# Designing a minibinder for a bacterial Holliday junction resolvase

Target, Holliday junction resolvase: MTNSRDKGARNERAWASYCRQEGYTLTTRGCQFSGGPDSPDIATGDPELERIHFEVKSGKRINVWSAIAQAEKDRAVGRLAVCPLHRDYYDWIVAMPANDWFRMLRGDHLNNSTP

Starting binder: PPPSAGLSKEERDDKAMDVMGAHLLKKARAAGEEITDADIRQQARDFYQDRGIPEPTEEQVEAAIAKFRKKLEVLKAQ

The predicted pose of the binder on its target:
Amino acid sequence: MTNSRDKGARNERAWASYCRQEGYTLTTRGCQFSGGPDSPDIATGDPELERIHFEVKSGKRINVWSAIAQAEKDRAVGRLAVCPLHRDYYDWIVAMPANDWFRMLRGDHLNNSTP
Amino acid sequence: PPPSAGLSKEERDDKAMDVMGAHLLKKARAAGEEITDADIRQQARDFYQDRGIPEPTEEQVEAAIAKFRKKLEVLKAQ
Repeated sequence: MTNSRDKGARNERAWASYCRQEGYTLTTRGCQFSGGPDSPDIATGDPELERIHFEVKSGKRINVWSAIAQAEKDRAVGRLAVCPLHRDYYDWIVAMPANDWFRMLRGDHLNNSTP
Repeated sequence: PPPSAGLSKEERDDKAMDVMGAHLLKKARAAGEEITDADIRQQARDFYQDRGIPEPTEEQVEAAIAKFRKKLEVLKAQ
């Protein structure tokens, strides 16, 4: 099996690239800081994405419930938890908590600026 | 529509570097630690990897490091 950290980094870059192809051109894999906890993420300057925590997962056997739990644990308050999921030879899909899906549908996450 | 409409590749790259710099500074501040030269070098390499250039030349890396250093100094002054 390929080194899982390197594979995770490749998939995070691929997701950021997908976002850029969708028009969110200021979105990139988050920089890693050596002096803090390992915290891979997606960094963005695109307002519609700033309120989304992306938890990118890849592989043949993704545990979606664990991915969602991780996204909910790591997200900043008020952000949607979204798990982009990738498997070789298949298109990207996303998974998210149902309540967050409705928050997104209504746009509620965009109206909640930092208090 | 996304605010990047009409931006040149150079302008998008420059703004992406701003985003990357701010993101790194945010993480360093959350940890209460200083950004090292190694962090900035890795950030420069990550910039090229995100653009499909996994093996940038040393000249390219040094140019990106210089840009990131300047951007970080501006951000720290705010």

All structures and outcomes here are computed predictions, and real binding may differ.

## Variant 1: Q49K

Binder Gln49, in helix 2, lies against target Arg13 and hydrogen bonds to it. What does lysine do here?

Result: Predicted affinity is lower. Lys49 still touches Arg13, but the hydrogen bond gives way to a probably repulsive pairing of positive charges. Binder Asp50 also loses its bond to target Thr28. The starting design remains the parent sequence.

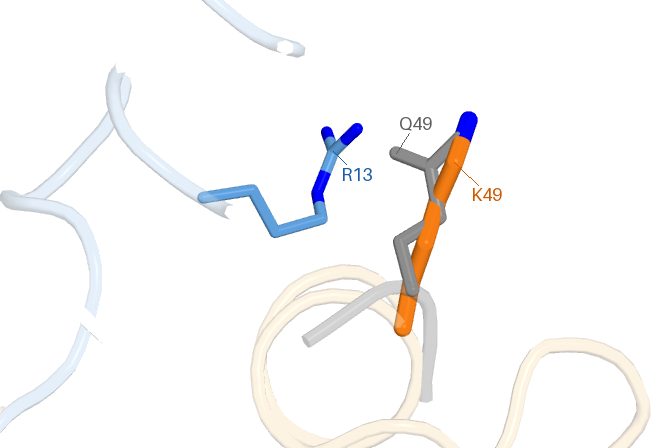
Q49K beside target Arg13, with the old side chain gray, the new one orange and target residues blue. Dashes in these pictures mark polar contacts in a single prediction; the text follows the consensus of the predictions, so the two can differ.

## Variant 2: H23N

Binder His23, in helix 1, touches target Gly30, Cys31 and Ala43 and hydrogen bonds to Asp41. How does the smaller asparagine compare?

Result: Predicted binding is stronger, and H23N enters the parent sequence. Asn23 keeps the Asp41 bond and trades packing against Cys31 for a hydrogen bond to its backbone. The compact amide appears well placed to serve both partners.

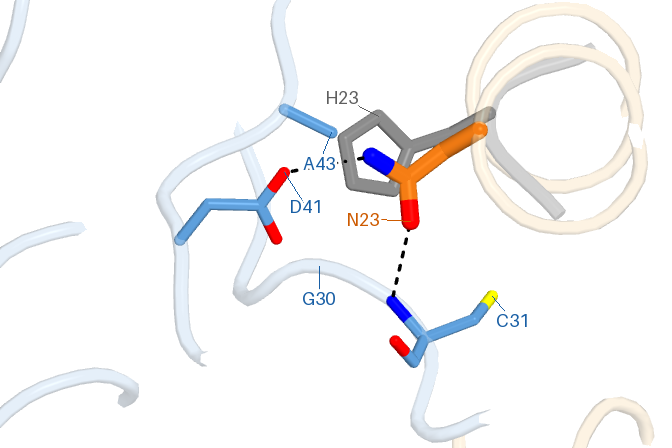
H23N with target Gly30, Cys31, Asp41 and Ala43.

## Variant 3: A16Q

Binder Ala16, in helix 1, only grazes target Leu26. What comes of a longer side chain?

Result: The variant ranks about level with the parent sequence and is set aside. Gln16 reaches target Leu26 and Thr28, but binder Met20 and Gln43 lose touch with target Cys31. Gains and losses may cancel.

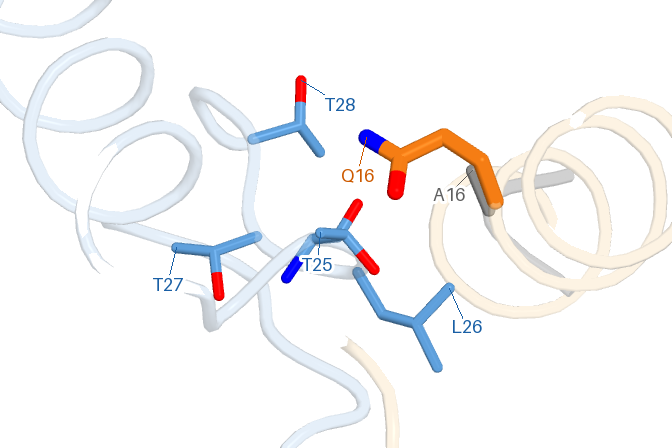
A16Q with target Thr25, Leu26, Thr27 and Thr28.

## Variant 4: R12Q/I53E

Binder Arg12, in helix 1, rests against target Thr25, while loop residue Ile53 has no lasting target contact. What follows from these two swaps?

Result: The pair outperforms the parent sequence in silico, and both swaps are kept. Gln12 still meets Thr25 and Glu53 stays off the target, so contacts do not explain the gain. A more negative binder may suit the target's nearby arginines, but neither swap is tested alone.

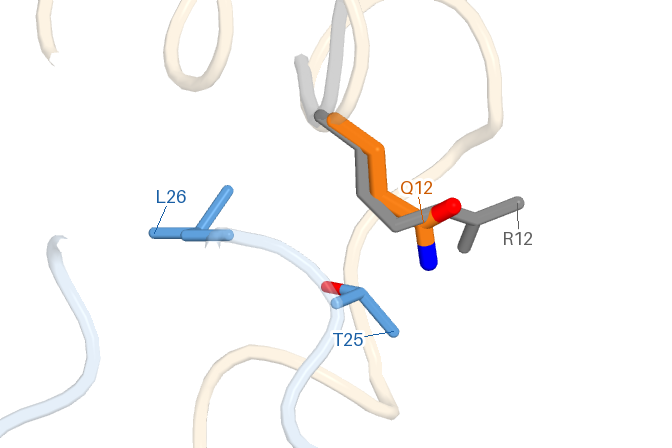
R12Q with target Thr25 and Leu26.

## Variant 5: A28H/A31M

Binder Ala28 and Ala31, in helix 1, both touch the ring of target Phe33. How do larger side chains fare?

Result: The variant ranks far lower, with no reliable binding arrangement predicted, and is dropped. The alanines probably leave room for the ring, though either swap or both could be responsible.

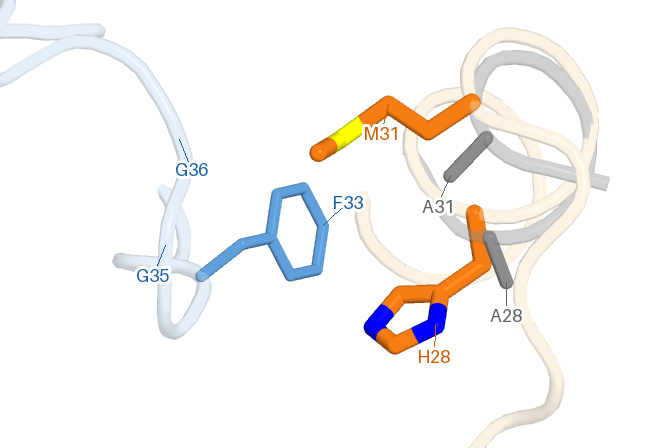
A28H/A31M with target Phe33, Gly35 and Gly36.

## Variant 6: E33Y

Glu33, in a binder loop, lies against target Phe33. What happens when it becomes aromatic too?

Result: The variant is predicted to bind more weakly and is not kept. Tyr33 touches the target ring, but binder Ala28 no longer does, and binder Met20 leaves target Cys31. Tyrosine may disturb the ring's seating.

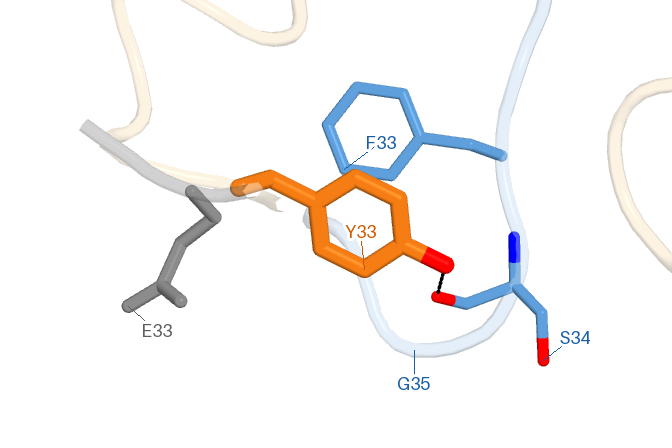
E33Y with target Phe33, Ser34 and Gly35.

## Variant 7: D39Q/D50E

In helix 2, binder Asp39 touches target Phe33 and hydrogen bonds to Ser34's side chain and backbone. Binder Asp50 touches target Arg13 and bonds to Thr28 and, through its own backbone, Arg20. What does lengthening both do?

Result: Predicted affinity is lower, so both aspartates stay. Glu50 adds a salt bridge to target Arg20 and contacts with Arg29, but Gln39 loses the Ser34 backbone bond, and binder Lys27 loses its bond to target Ser39. Those losses may outweigh the gains, though the swaps cannot be separated.

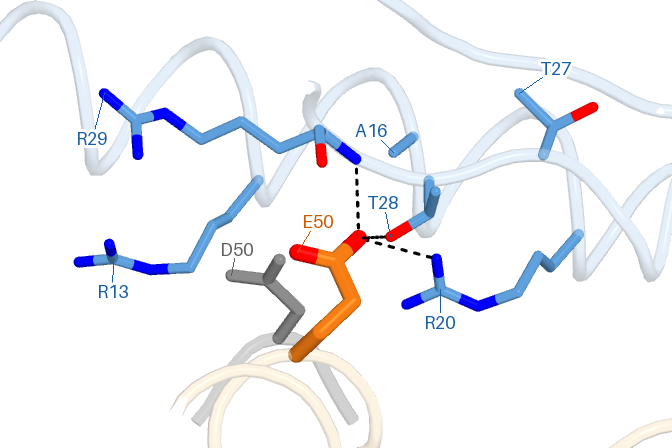
D50E with target Arg13, Ala16, Arg20, Thr27, Thr28 and Arg29.

## Variant 8: Q43A/R45M

In helix 2, binder Gln43 touches target Cys31, and binder Arg45 has no consistent partner. What is the effect of alanine and methionine?

Result: Predicted binding is stronger, and both swaps join the parent sequence. Ala43 only brushes Cys31, and Met45 stays clear of the target. However, binder Gln42 and Asp46 now engage target Gln32, and binder Leu7 meets target Leu26. The helix may settle better, but neither swap can take sole credit.

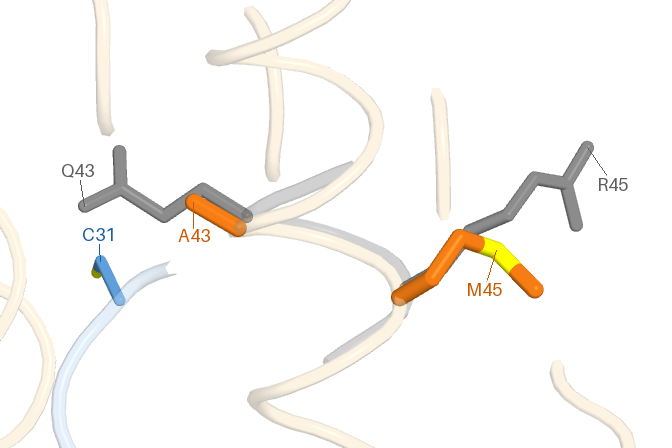
Q43A/R45M with target Cys31.

## Variant 9: E33Y

Binder Glu33 now touches target Gly35 as well as Phe33. How does tyrosine fare in this parent sequence?

Result: It ranks far lower and is discarded. Tyr33 touches only Phe33. Binder Asp39 loses contact with that ring and its bond to the target's Ser34 backbone, while binder Lys27 loses its bond to target Ser39. Again, tyrosine seems to unsettle its neighbours' grip on this target loop.

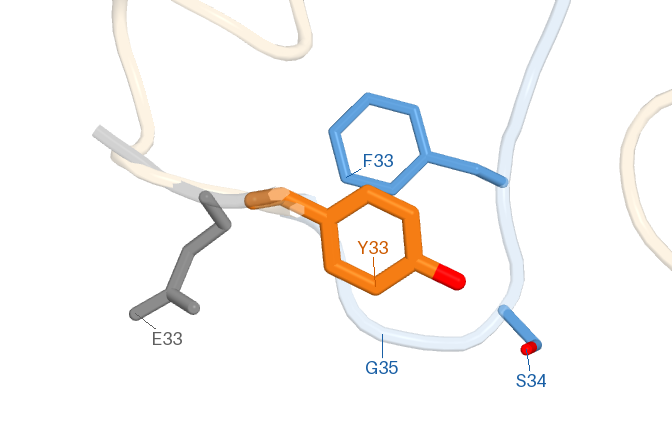
E33Y with target Phe33, Ser34 and Gly35.

## Variant 10: I35L

Ile35, in a binder loop, makes only glancing contact with target Phe33. What changes with its isomer, leucine?

Result: Predicted affinity is much lower, and Ile35 stays. Leu35 meets the ring more fully, yet the binder's contacts from Gln42 and Asp46 to target Gln32, and from Leu7 to target Leu26, vanish. The different branching may shift the whole binder.

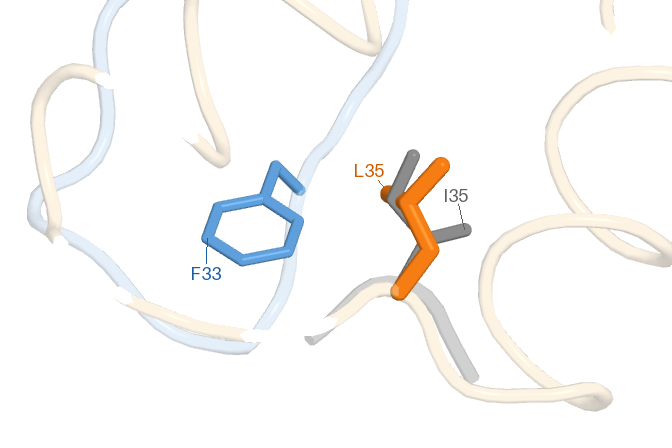
I35L with target Phe33.

## Variant 11: Q49E/R51D

Binder Gln49 touches target Arg13. Binder Arg51, also in helix 2, bonds to the target's Thr25 backbone while sitting near the similarly charged Arg20. What do two acids do here?

Result: The pair underperforms in silico and is not adopted. Glu49 forms salt bridges with target Arg13 and Arg29, but Asp51 has no stable partner. Binder Ser4 and Ala5 also lose hydrogen bonds to target Thr25 and Gly23, respectively. Arg51 may help hold that region, though its swap is not isolated.

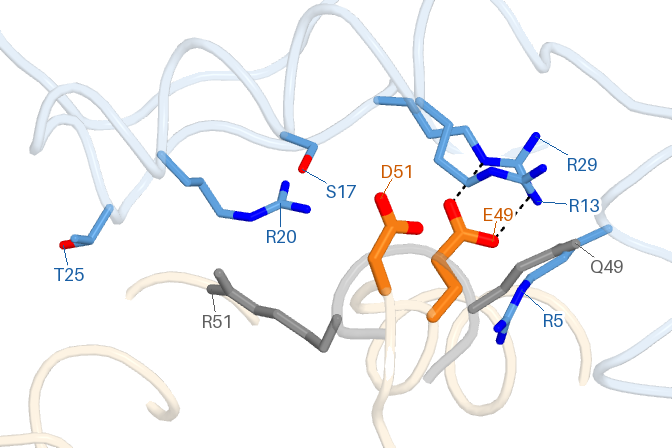
Q49E/R51D with target Arg5, Arg13, Ser17, Arg20, Thr25 and Arg29.

## Variant 12: N23E/Q42K

Binder Asn23 touches target Gly30 and Ala43 and bonds to Asp41 and the Cys31 backbone. Binder Gln42 rests against target Gln32. What happens when both become charged?

Result: Predicted binding is far weaker, and neither swap is kept. Glu23 loses both hydrogen bonds and brings negative charge beside Asp41, while Lys42 scarcely reaches Gln32. Repulsion at position 23 is a plausible cause, though Q42K may contribute.

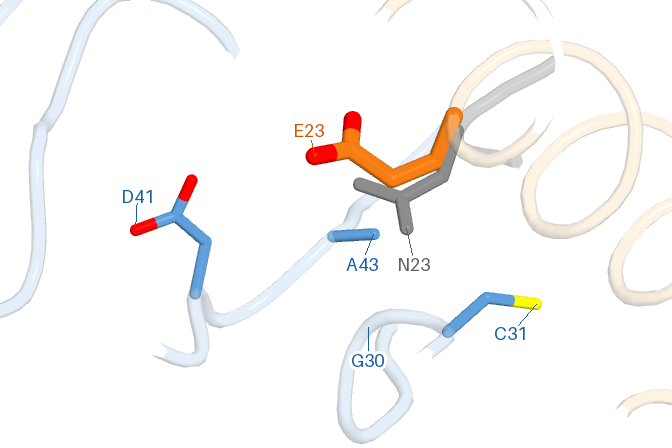
N23E with target Gly30, Cys31, Asp41 and Ala43.

## Variant 13: A28P

Binder Ala28 sits against target Phe33. How does proline behave in its place?

Result: The variant ranks far lower, yields no trustworthy model of the complex, and is dropped. Proline lacks the backbone NH that a helix uses and may distort helix 1 beside the ring. Both variants that replace Ala28 lose a dependable binding mode.

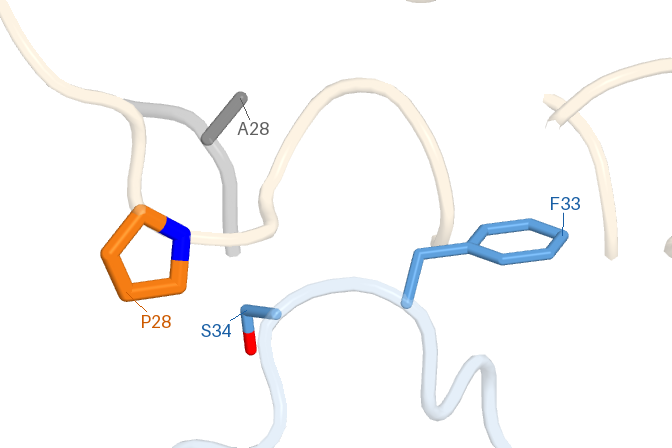
A28P with target Phe33 and Ser34.

## Variant 14: P2H/L7K

In the binder's N-terminal loop, Pro2 touches target Gly23 and Tyr24, and Leu7 touches target Leu26. What do polar replacements do?

Result: The variant is predicted to bind more weakly, so the parent sequence stands. Neither new residue holds the target, and binder Ser4 loses hydrogen bonds to target Gly23 and Thr25. One or both nonpolar residues probably help pin this tail down.

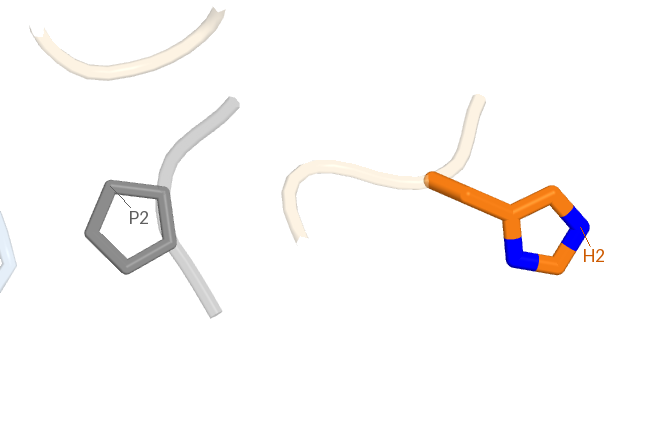
P2H, with the old binder overlaid on the new pose and no target residue near enough to draw.

## Variant 15: L24W/D50Q

Binder Leu24, in helix 1, touches target Cys31 and Phe33. Binder Asp50 touches target Arg13 and bonds to Arg20, Thr28 and the Arg29 backbone. How do tryptophan and glutamine compare?

Result: Predicted affinity is much lower, and the pair is discarded. Trp24 keeps both partners, but its neighbour Asn23 loses target Gly30 and the Cys31 backbone bond. Gln50 lacks the charge and the Thr28 bond. Crowding at 24, the change at 50, or both may be responsible.

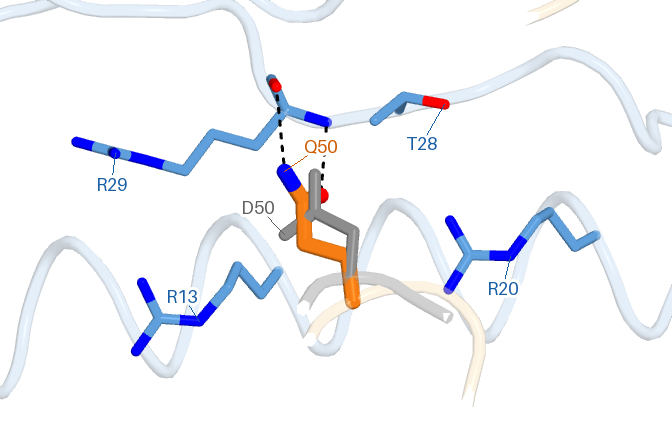
D50Q with target Arg13, Arg20, Thr28 and Arg29.

## Variant 16: D39W

Binder Asp39 touches target Phe33 and bonds to the side chain and backbone of Ser34. What does a large ring do here?

Result: The variant ranks far lower and is not kept. Trp39 touches Phe33 but makes no bond to Ser34. Binder Ala28 loses the target ring, and binder Gln42 loses target Gln32. As with glutamine, a larger residue seems unable to reproduce aspartate's hold on the backbone.

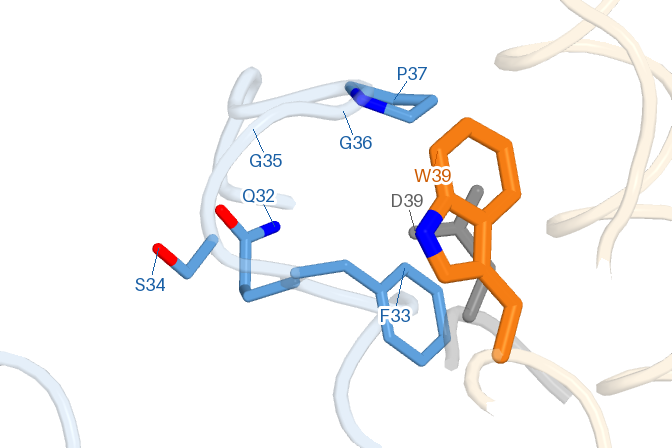
D39W with target Gln32, Phe33, Ser34, Gly35, Gly36 and Pro37.

## What the predictions favor

The best design is variant 8, which carries R12Q/H23N/Q43A/R45M/I53E and ranks far higher than the starting binder.

Final sequence: PPPSAGLSKEEQDDKAMDVMGANLLKKARAAGEEITDADIRQAAMDFYQDRGEPEPTEEQVEAAIAKFRKKLEVLKAQ

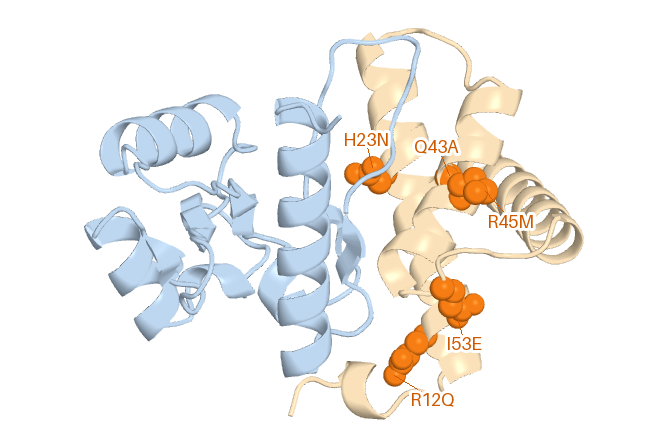
The final complex, with the target pale blue, the binder pale orange and the changed side chains as orange spheres.

The predictions favor a close fit around target Phe33, supplied by binder Leu24, Lys27, Ala28, Ala31, Glu33 and Asp39. Small residues at 28 and 31 and isoleucine at 35 appear to suit this site. Every variant that adds an aromatic residue here ranks lower.

The surrounding target loops favor well-placed polar groups. Binder Asn23 bonds to target Asp41 and the Cys31 backbone, Lys27 forms a salt bridge with Asp41, and the short Asp39 holds Ser34. Binder Gln42 and Asp46 engage target Gln32 once Ala43 and Met45 are present.

Elsewhere, binder Val19 and Met20 provide nonpolar contact with target Ala43, Thr44, Thr28 and Cys31. Binder Asp50 bonds to target Arg20, Thr28 and Arg29, with neutral Gln49 beside target Arg13. Binder Pro2, Ser4, Ala5, Leu7 and Arg51 hold the target's Gly23 to Leu26 stretch through nonpolar contacts and hydrogen bonds.

The predictions argue against lysine facing target Arg13, an acid facing target Asp41, proline at binder position 28, extra bulk around target Phe33 and polar replacements for the tail's nonpolar residues. They also give no support to new salt bridges that come at the cost of existing hydrogen bonds.